The target is a DUF4440 domain-containing protein from Sphingomonadaceae.

Target sequence: MKFPISGAAMALALAAAWLPACAAAQQPPQIGAVSAMPDELATFQAATSKLYAMKEKAFAQGDVDPIINRFYAANAISVGPEGKPYEGRAAYAENYSKIVQTYNVKVEPIHAYVNGNAGWEWANFRVAPKDAASTEKPFSFVILFLWAKVNGEWVCAGDSYVVGEFKND

Starting nanobody, numbered sequentially along the chain: QVQLQESGGGLVQPGGSLRLSCAASGFISNMGNLRWYRQAPGEEREFVAFIIEFWGVTNYADSVKGRFTISRDNGKNTLYLQMNSLKPEDTAVYFCVAIGPYNTYSWGQGTQVTVSS

The predicted pose of the binder on its target:
């Protein structure tokens, strides 16, 4: 480095040398640029899509068993808009048994991320009454599903959600 | 089989308030499936409000949104409907409804709400 004390020309050279580095340092990395492999992501999404379809079918049939015994891990945790946690199979059985009788659901995956035995997926979770005569309005959640691969099988370790939706065109 | 008993109806001036209660007893596994409906003279029964505690969701008919508030008391197996800013159009018999398996509806006997000047 040359002597920086000299007039504006030396100060401008040092400032010019650092401006591009400062601008480049302000750009955070994009998610997805650190994804392990494209086929790993596709395999994960295929697995979670089958599980989402299983959950949708369980609601359509009023059948809590696939939800509490296959979709969720036995120690899964769910936290909704009011911040009250629901933990474990017994809490899930009690609460899901109430809602599978009344509603159909649809899971619309939006963004998926996976690394090894862990993954997470943002989705719209759409809820509509089964009864065509119902005047209840459909509603949706923005939901984050947390996925773990255990003994070669993906299982939901839990989720967190708020009322809302990703707007898809 | 669930048994539902509504209370809290009455006569009130426009702009007034009432609080309806629905006590549920018997087989209570379906407490999350309780609704408020109403029926005005000569009209069909219409949905008023529901609450889904597991999902933390409330929902209201457009005609009552902002004026009515649904809530629960988990310790007492009781569903509430707080009705504020009442209008003559709110005059109806209000029903608590349990929706069971296979969309089986169990209705309470209803409580009369009359809003008259």
């Amino acid at each position: 480095m040359k002597f920086p004390i000299s007039g504006a020309a030396m100060a401008l050279a040092l400032a010019a040398a650092w401006l591009p580095a400062c601008a480049a340092a302000q750009q955070p990395p994009q998610i997805g640029a650190v994804s392990a492999m494209p086929d790993e992501l596709a395999t994960f999404q295929a697995a979670t899509s089958k599980l989402y379809a299983m959950k949708e079918k369980a609601f359509a049939q009023g059948d809590v068993d696939p939800i509490i015994n296959r979709f969720y891990a036995a120690n899964a945790i769910s936290v909704g808009p009011e911040g009250k946690p629901y933990e474990g199979r017994a809490a899930y059985a009690e609460n899901y048994s109430k809602i599978v009788q009344t509603y159909n659901v649809k899971v619309e995956p939006i963004h998926a991320y996976v690394n090894g035995n862990a993954g997470w997926e943002w989705a719209n979770f759409r809820v509509a009454p089964k009864d065509a005569a119902s005047t209840e309005k459909p509603f949706s959640f923005v939901i984050l599903f947390l996925w773990a691969k255990v003994n070669g099988e993906w299982v939901c370790a839990g989720d967190s959600y708020v009322v809302g939706e990703f707007k898809n065109d | 089989q669930v048994q539902l008993q509504e209370s809290g109806g009455g006569l009130v001036q426009p702009g007034g308030s009432l609080r309806l209660s629905c006590a549920a007893s018997g087989f209570i596994s379906n407490m999350g499936n309780l609704r408020w409906y109403r029926q005005a003279p000569g009209e069909e029964r219409e949905f008023v409000a529901f609450i889904i505690e597991f999902w933390g969701v409330t929902n209201y008919a457009d005609s009552v949104k902002g004026r009515f508030t649904i809530s629960r008391d988990n310790g007492k197996n009781t569903l509430y409907l707080q009705m504020n800013s009442l209008k003559p159009e709110d005059t109806a018999v209000y029903f608590c409804v349990a929706i069971g398996p296979y969309n089986t509806y169990s209705w309470g006997q209803g409580t009369q709400v009359t809003v008259s000047s």

All structures and binding outcomes described here were computed, and none was measured.

## Variant 1: Phe54Leu

With Phe54Leu, predicted recognition of the target deteriorated sharply. In the binder's CDR2, Phe54 had packed against the target's Tyr86, Asn95, Tyr96 and Ile99, while its backbone hydrogen-bonded to Tyr161. The variant could not be placed reliably. Leucine is hydrophobic too, but probably lacked the broad, flat face suited to these aromatic surroundings.

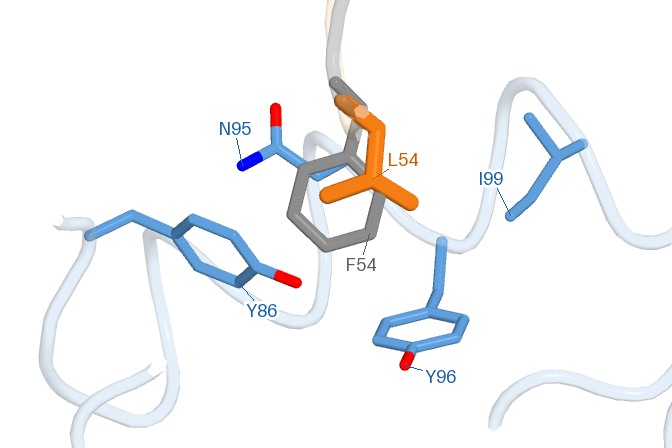
Phe54Leu beside target Tyr86, Asn95, Tyr96 and Ile99, with the old side chain gray, the new one orange and target residues blue. Throughout, dashed lines are the polar contacts of just the one model drawn; only those that persist from model to model count as bonds in the text.

## Variant 2: Phe50Tyr + Gly56Leu

Set against the current lead, still the starting design, Phe50Tyr + Gly56Leu was far inferior in modelled binding. Within CDR2, Phe50 had rested on the target's Glu136 and Phe139, and Gly56 had grazed Pro81 and Glu82. No dependable pose emerged. Both substitutions added bulk, and leucine also restricts the backbone, but neither could be blamed individually.

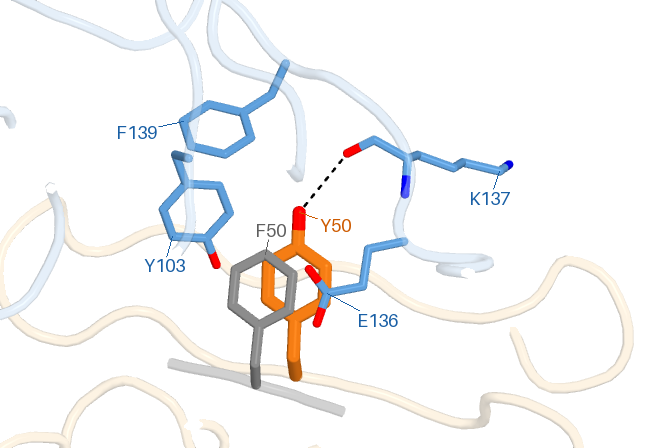
Phe50Tyr with target Tyr103, Glu136, Lys137 and Phe139.

## Variant 3: Glu53Met

For Glu53Met, the computed call was much worse binding. This CDR2 glutamate had only brushed the target's Tyr86, yet with methionine there was no convincing complex. So faint a contact did not explain the loss.

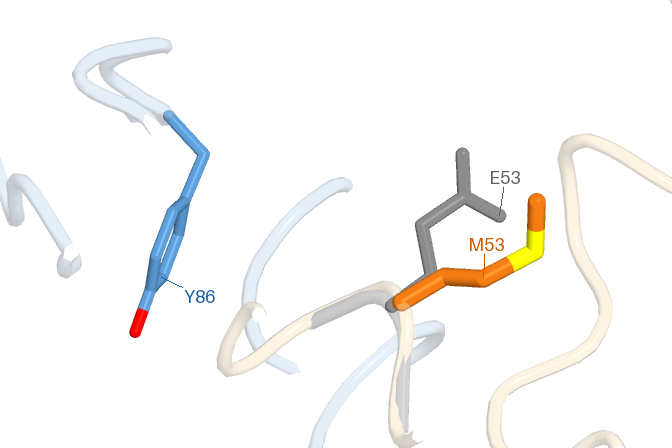
Glu53Met with target Tyr86.

## Variant 4: Asn103Gly

Asn103Gly amounted to a neutral substitution for predicted binding. The CDR3 asparagine had lain at the fringe of the target's Gln101, Lys130 and Asp131. Glycine kept only a light touch on Gln101, and the binder's Tyr105 lost its hydrogen bond to Asp131. These contacts apparently contributed little here, and the starting design stayed in front.

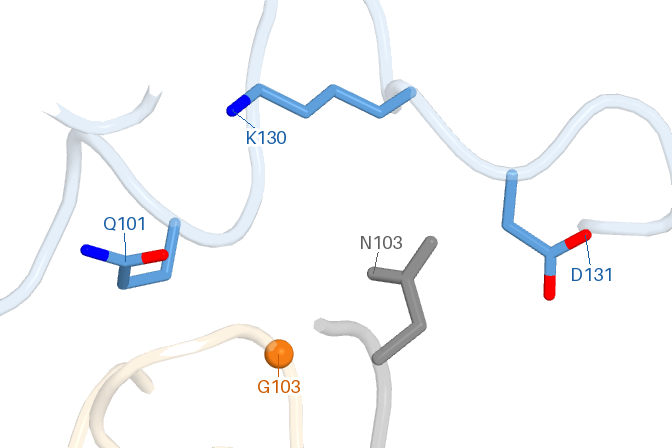
Asn103Gly with target Gln101, Lys130 and Asp131.

## Variant 5: Ser29Phe + Phe50Thr

Benchmarked against the current lead, Ser29Phe + Phe50Thr ranked far higher for predicted binding. In CDR1, Ser29 had skimmed the target's Lys98, and phenylalanine found no lasting contact. In CDR2, Thr50 gave up the old ring's packing on the target's Glu136 and Phe139, only grazing Tyr103 and Glu136.

Target Glu136 also lost its packing with the binder's Arg35 but gained a hydrogen bond from the binder's Asn59. A smaller residue at position 50 may have let this acidic side chain settle among polar partners, although the substitutions were not tested separately. Both were carried forward.

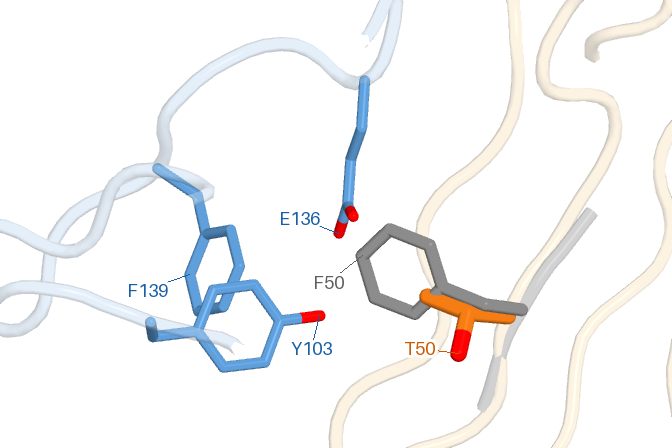
Phe50Thr with target Tyr103, Glu136 and Phe139.

## Variant 6: Phe54Thr

Following Phe54Thr, the binder was predicted to bind much more weakly. Threonine kept the backbone hydrogen bond to the target's Tyr161, packed on Asn95 and Ile99, and added a hydrogen bond to the Asn95 backbone. However, it no longer packed against Tyr86 or Tyr96.

Elsewhere, the binder's Glu53 gained a salt bridge to target Lys98, while its Phe47 came off target Thr135. Together with the leucine result, this suggested a need for the ring that new polar contacts could not satisfy.

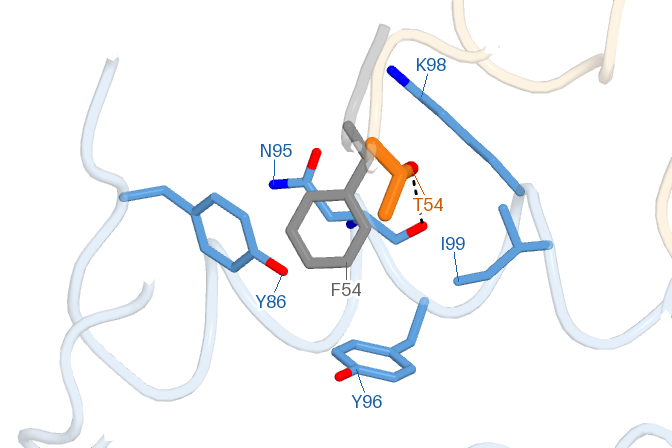
Phe54Thr with target Tyr86, Asn95, Tyr96, Lys98 and Ile99.

## Variant 7: Tyr102Gly

Once Tyr102Gly was made, modelled recognition improved. The CDR3 tyrosine had hydrogen-bonded to the target's Gln101 through its backbone, whereas glycine merely brushed that residue. The binder's Asn33 also lost its hydrogen bond to target Thr102. These losses did not account for the gain, though shedding a bulky ring may have eased the loop's fit. This variant became the current lead.

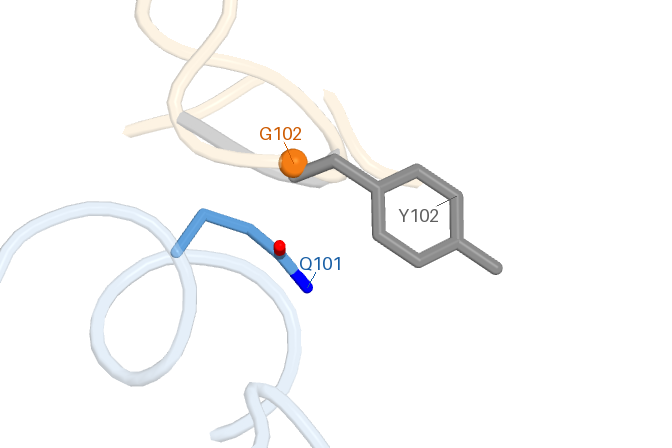
Tyr102Gly with target Gln101.

## Variant 8: Trp55Met

Compared with the current lead, Trp55Met proved inferior in computed binding. The CDR2 tryptophan had packed against the target's helical Phe59 and Ile99 and its strand residues Phe125, Val127, Phe139, Phe141 and Tyr161. Methionine retained Ile99, Phe141 and Tyr161 and reached Tyr96, but lost the rest.

The binder's neighbouring Ile52 and Phe54 also shed packing. Restored hydrogen bonds to the target's Gln101 and Thr102 did not compensate, presumably because a slender chain could not fill this broad hydrophobic pocket.

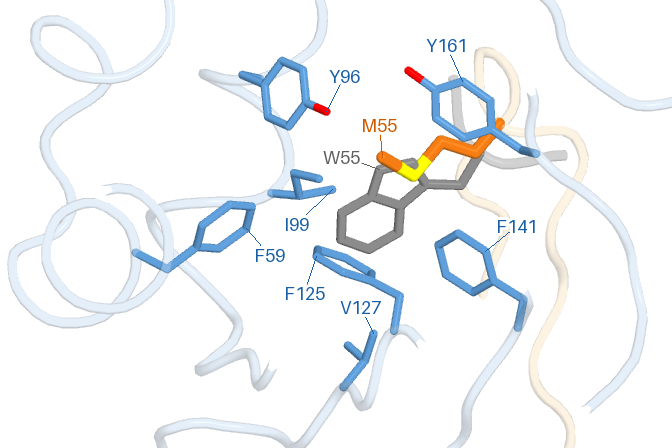
Trp55Met with target Phe59, Tyr96, Ile99, Phe125, Val127, Phe141 and Tyr161.

## Variant 9: Tyr105Arg

The prediction for Tyr105Arg was worse binding. In CDR3, the tyrosine's hydrogen bond to the target's Asp131 became a salt bridge, and the binder's Gly102 gained a backbone hydrogen bond to target Gln101. The contacts alone would have suggested a gain. Possibly the charge pair did not repay the cost of desolvating and ordering a flexible arginine.

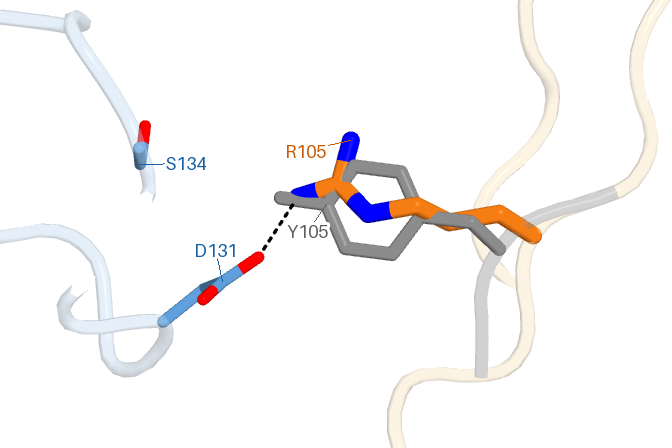
Tyr105Arg with target Asp131 and Ser134.

## Variant 10: Trp55Phe

Trp55Phe was a major downgrade to predicted binding. Where tryptophan had spanned the target's pocket from Phe59 and Ile99 to Phe139 and Tyr161, phenylalanine gave no trustworthy pose. Aromatic character alone seemed insufficient, pointing to the size and shape of the indole. Why methionine had been tolerated better remained unclear.

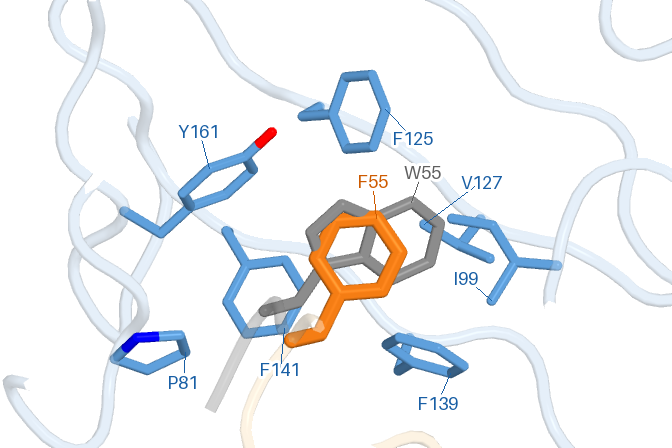
Trp55Phe with target Pro81, Ile99, Phe125, Val127, Phe139, Phe141 and Tyr161.

## Variant 11: Asn59Ile

Against the current lead, Asn59Ile ranked about equally for modelled binding. The CDR2 asparagine had hydrogen-bonded to the target's Glu136 and Lys137 backbone, and packed on Phe139. Isoleucine kept only the packing.

Nearby, the binder's Phe54 lost packing on target Tyr92 and Tyr161, but CDR2 gained backbone hydrogen bonds to Tyr86 and Tyr161, and Trp55 reached target Tyr103. These shifts may have cancelled out. Asn59 was retained.

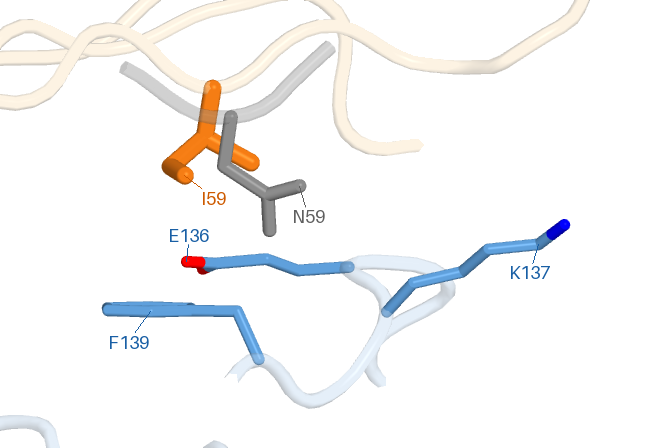
Asn59Ile with target Glu136, Lys137 and Phe139.

## Variant 12: Glu53Ser

After Glu53Ser, the binder was expected to hold the target far more weakly. Glutamate again had only marginal contact with the target's Tyr86, and the serine variant had no well-defined placement. Since hydrophobic and small polar replacements had both fared badly, Glu53 might support the CDR2 conformation or supply a useful charge. Its direct contacts gave no answer.

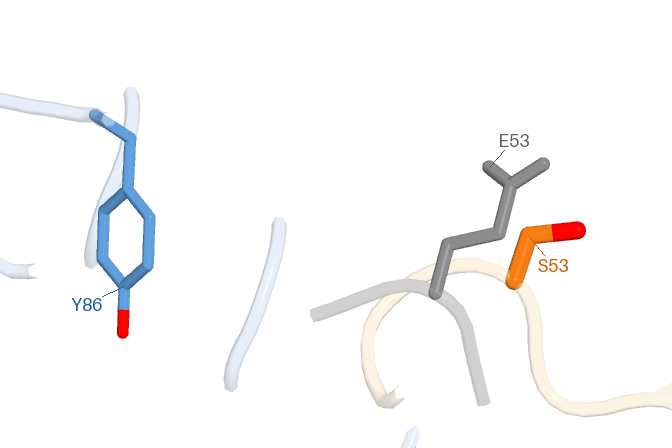
Glu53Ser with target Tyr86.

## Variant 13: Arg35Gln

With Arg35Gln in place, predicted recognition improved. The CDR1 arginine had formed a salt bridge with the target's Glu136, whereas glutamine hydrogen-bonded to both Glu136 and Tyr103. The binder's framework Tyr37 gained a hydrogen bond to target Ser134, while its Tyr105 lost the bond to Asp131.

A shorter, neutral amide, able to donate and accept hydrogen bonds, probably fitted better between the target's strand and loop. This variant took over as the current lead.

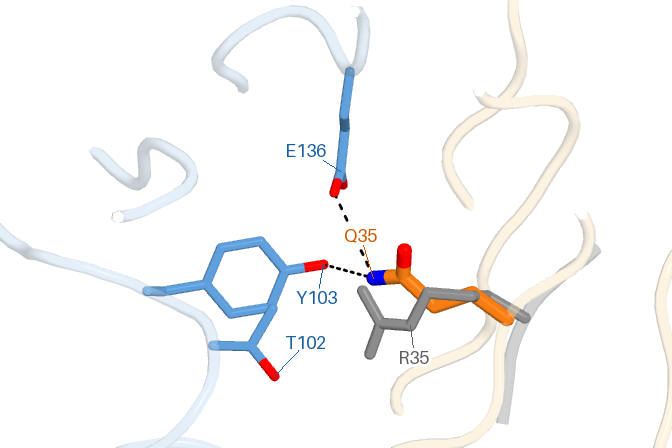
Arg35Gln with target Thr102, Tyr103 and Glu136.

## Variant 14: Trp55Tyr + Asn59Thr

Set beside the current lead, Trp55Tyr + Asn59Thr was markedly inferior in computed binding. Tyr55 still packed on the target's Ile99, Phe125, Phe141 and Tyr161, but missed Phe59, Val127 and Phe139. Thr59 preserved the contacts with target Glu136 and Phe139 but not the bond to the Lys137 backbone.

The binder's Gln35, Tyr37 and Asn103 also lost hydrogen bonds to the target's Glu136, Ser134 and Gln101, respectively. Earlier variants made the missing tryptophan the likelier cause, though this pair could not establish that.

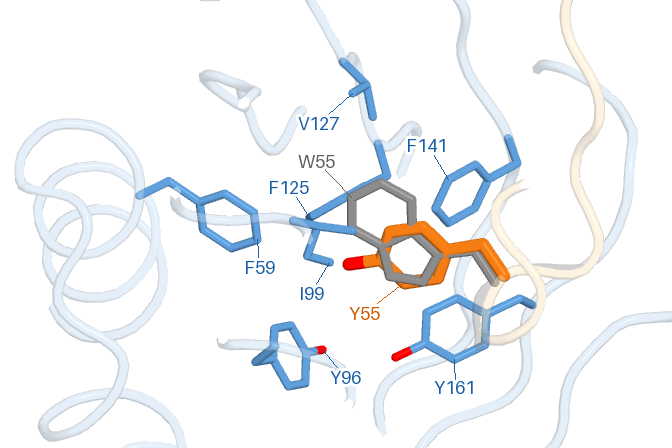
Trp55Tyr with target Phe59, Tyr96, Ile99, Phe125, Val127, Phe141 and Tyr161.

## Variant 15: Asn30Ser

For Asn30Ser, the predicted call was no real difference in binding. The CDR1 asparagine had just reached the target's Lys98, and serine skimmed Glu94 and Lys98. Exchanging small polar residues at the periphery seemed to matter little, and Asn30 stayed.

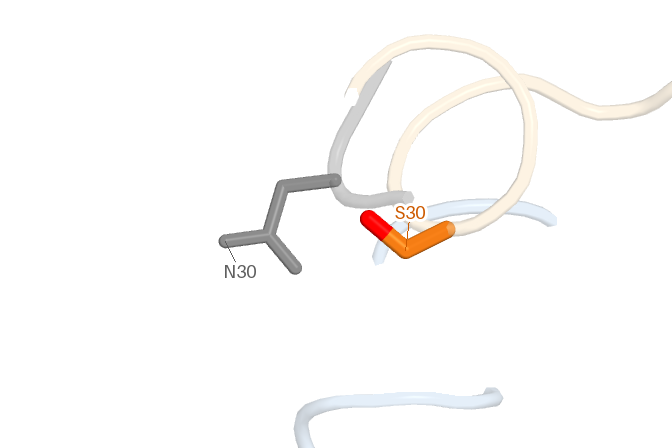
Asn30Ser, with the old binder overlaid on the new pose and no target residue close enough to be drawn.

## The final design and the target's preferences

The best design was variant 13, carrying Ser29Phe + Arg35Gln + Phe50Thr + Tyr102Gly. It had a confidently modelled interface and ranked far above the start for predicted binding.

Final sequence: QVQLQESGGGLVQPGGSLRLSCAASGFIFNMGNLQWYRQAPGEEREFVATIIEFWGVTNYADSVKGRFTISRDNGKNTLYLQMNSLKPEDTAVYFCVAIGPGNTYSWGQGTQVTVSS

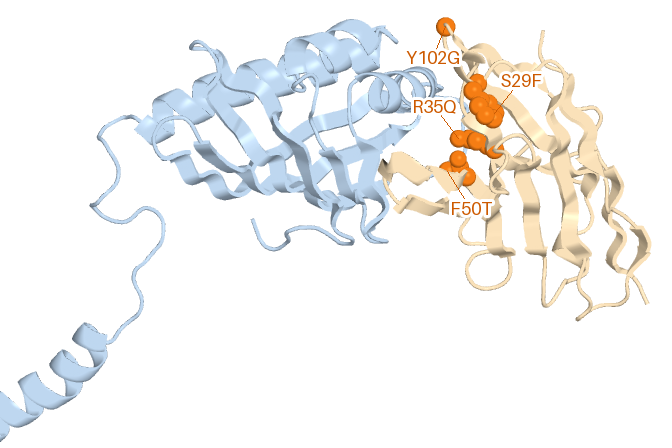
The whole final complex, with the target pale blue, the binder pale orange and side chains that differ from the start shown as orange spheres.

Above all, the predictions favored a large aromatic anchor in CDR2. The binder's Trp55 filled the hydrophobic pocket between the target's helices and strands, and Phe54 lay against its tyrosine-rich patch. The binder's Ile52 and Val57 extended this packing, though neither was varied.

Around that core, the predictions favored modest, neutral side chains near the target's Glu136: glutamine at binder position 35 and, with its partner Phe29 as a caveat, threonine at 50. Binder position 59 accepted asparagine or isoleucine, both packing on target Phe139. In CDR3, glycine was preferred to tyrosine at 102, while positions 30 and 103 tolerated the smaller residues tried.

The predictions argued against shrinking the binder's Phe54 or Trp55, replacing Glu53 despite its sparse contacts, or enlarging positions 50 and 56 together. They also discouraged arginine at 35 or 105, where neutral residues did better even though arginine formed a salt bridge.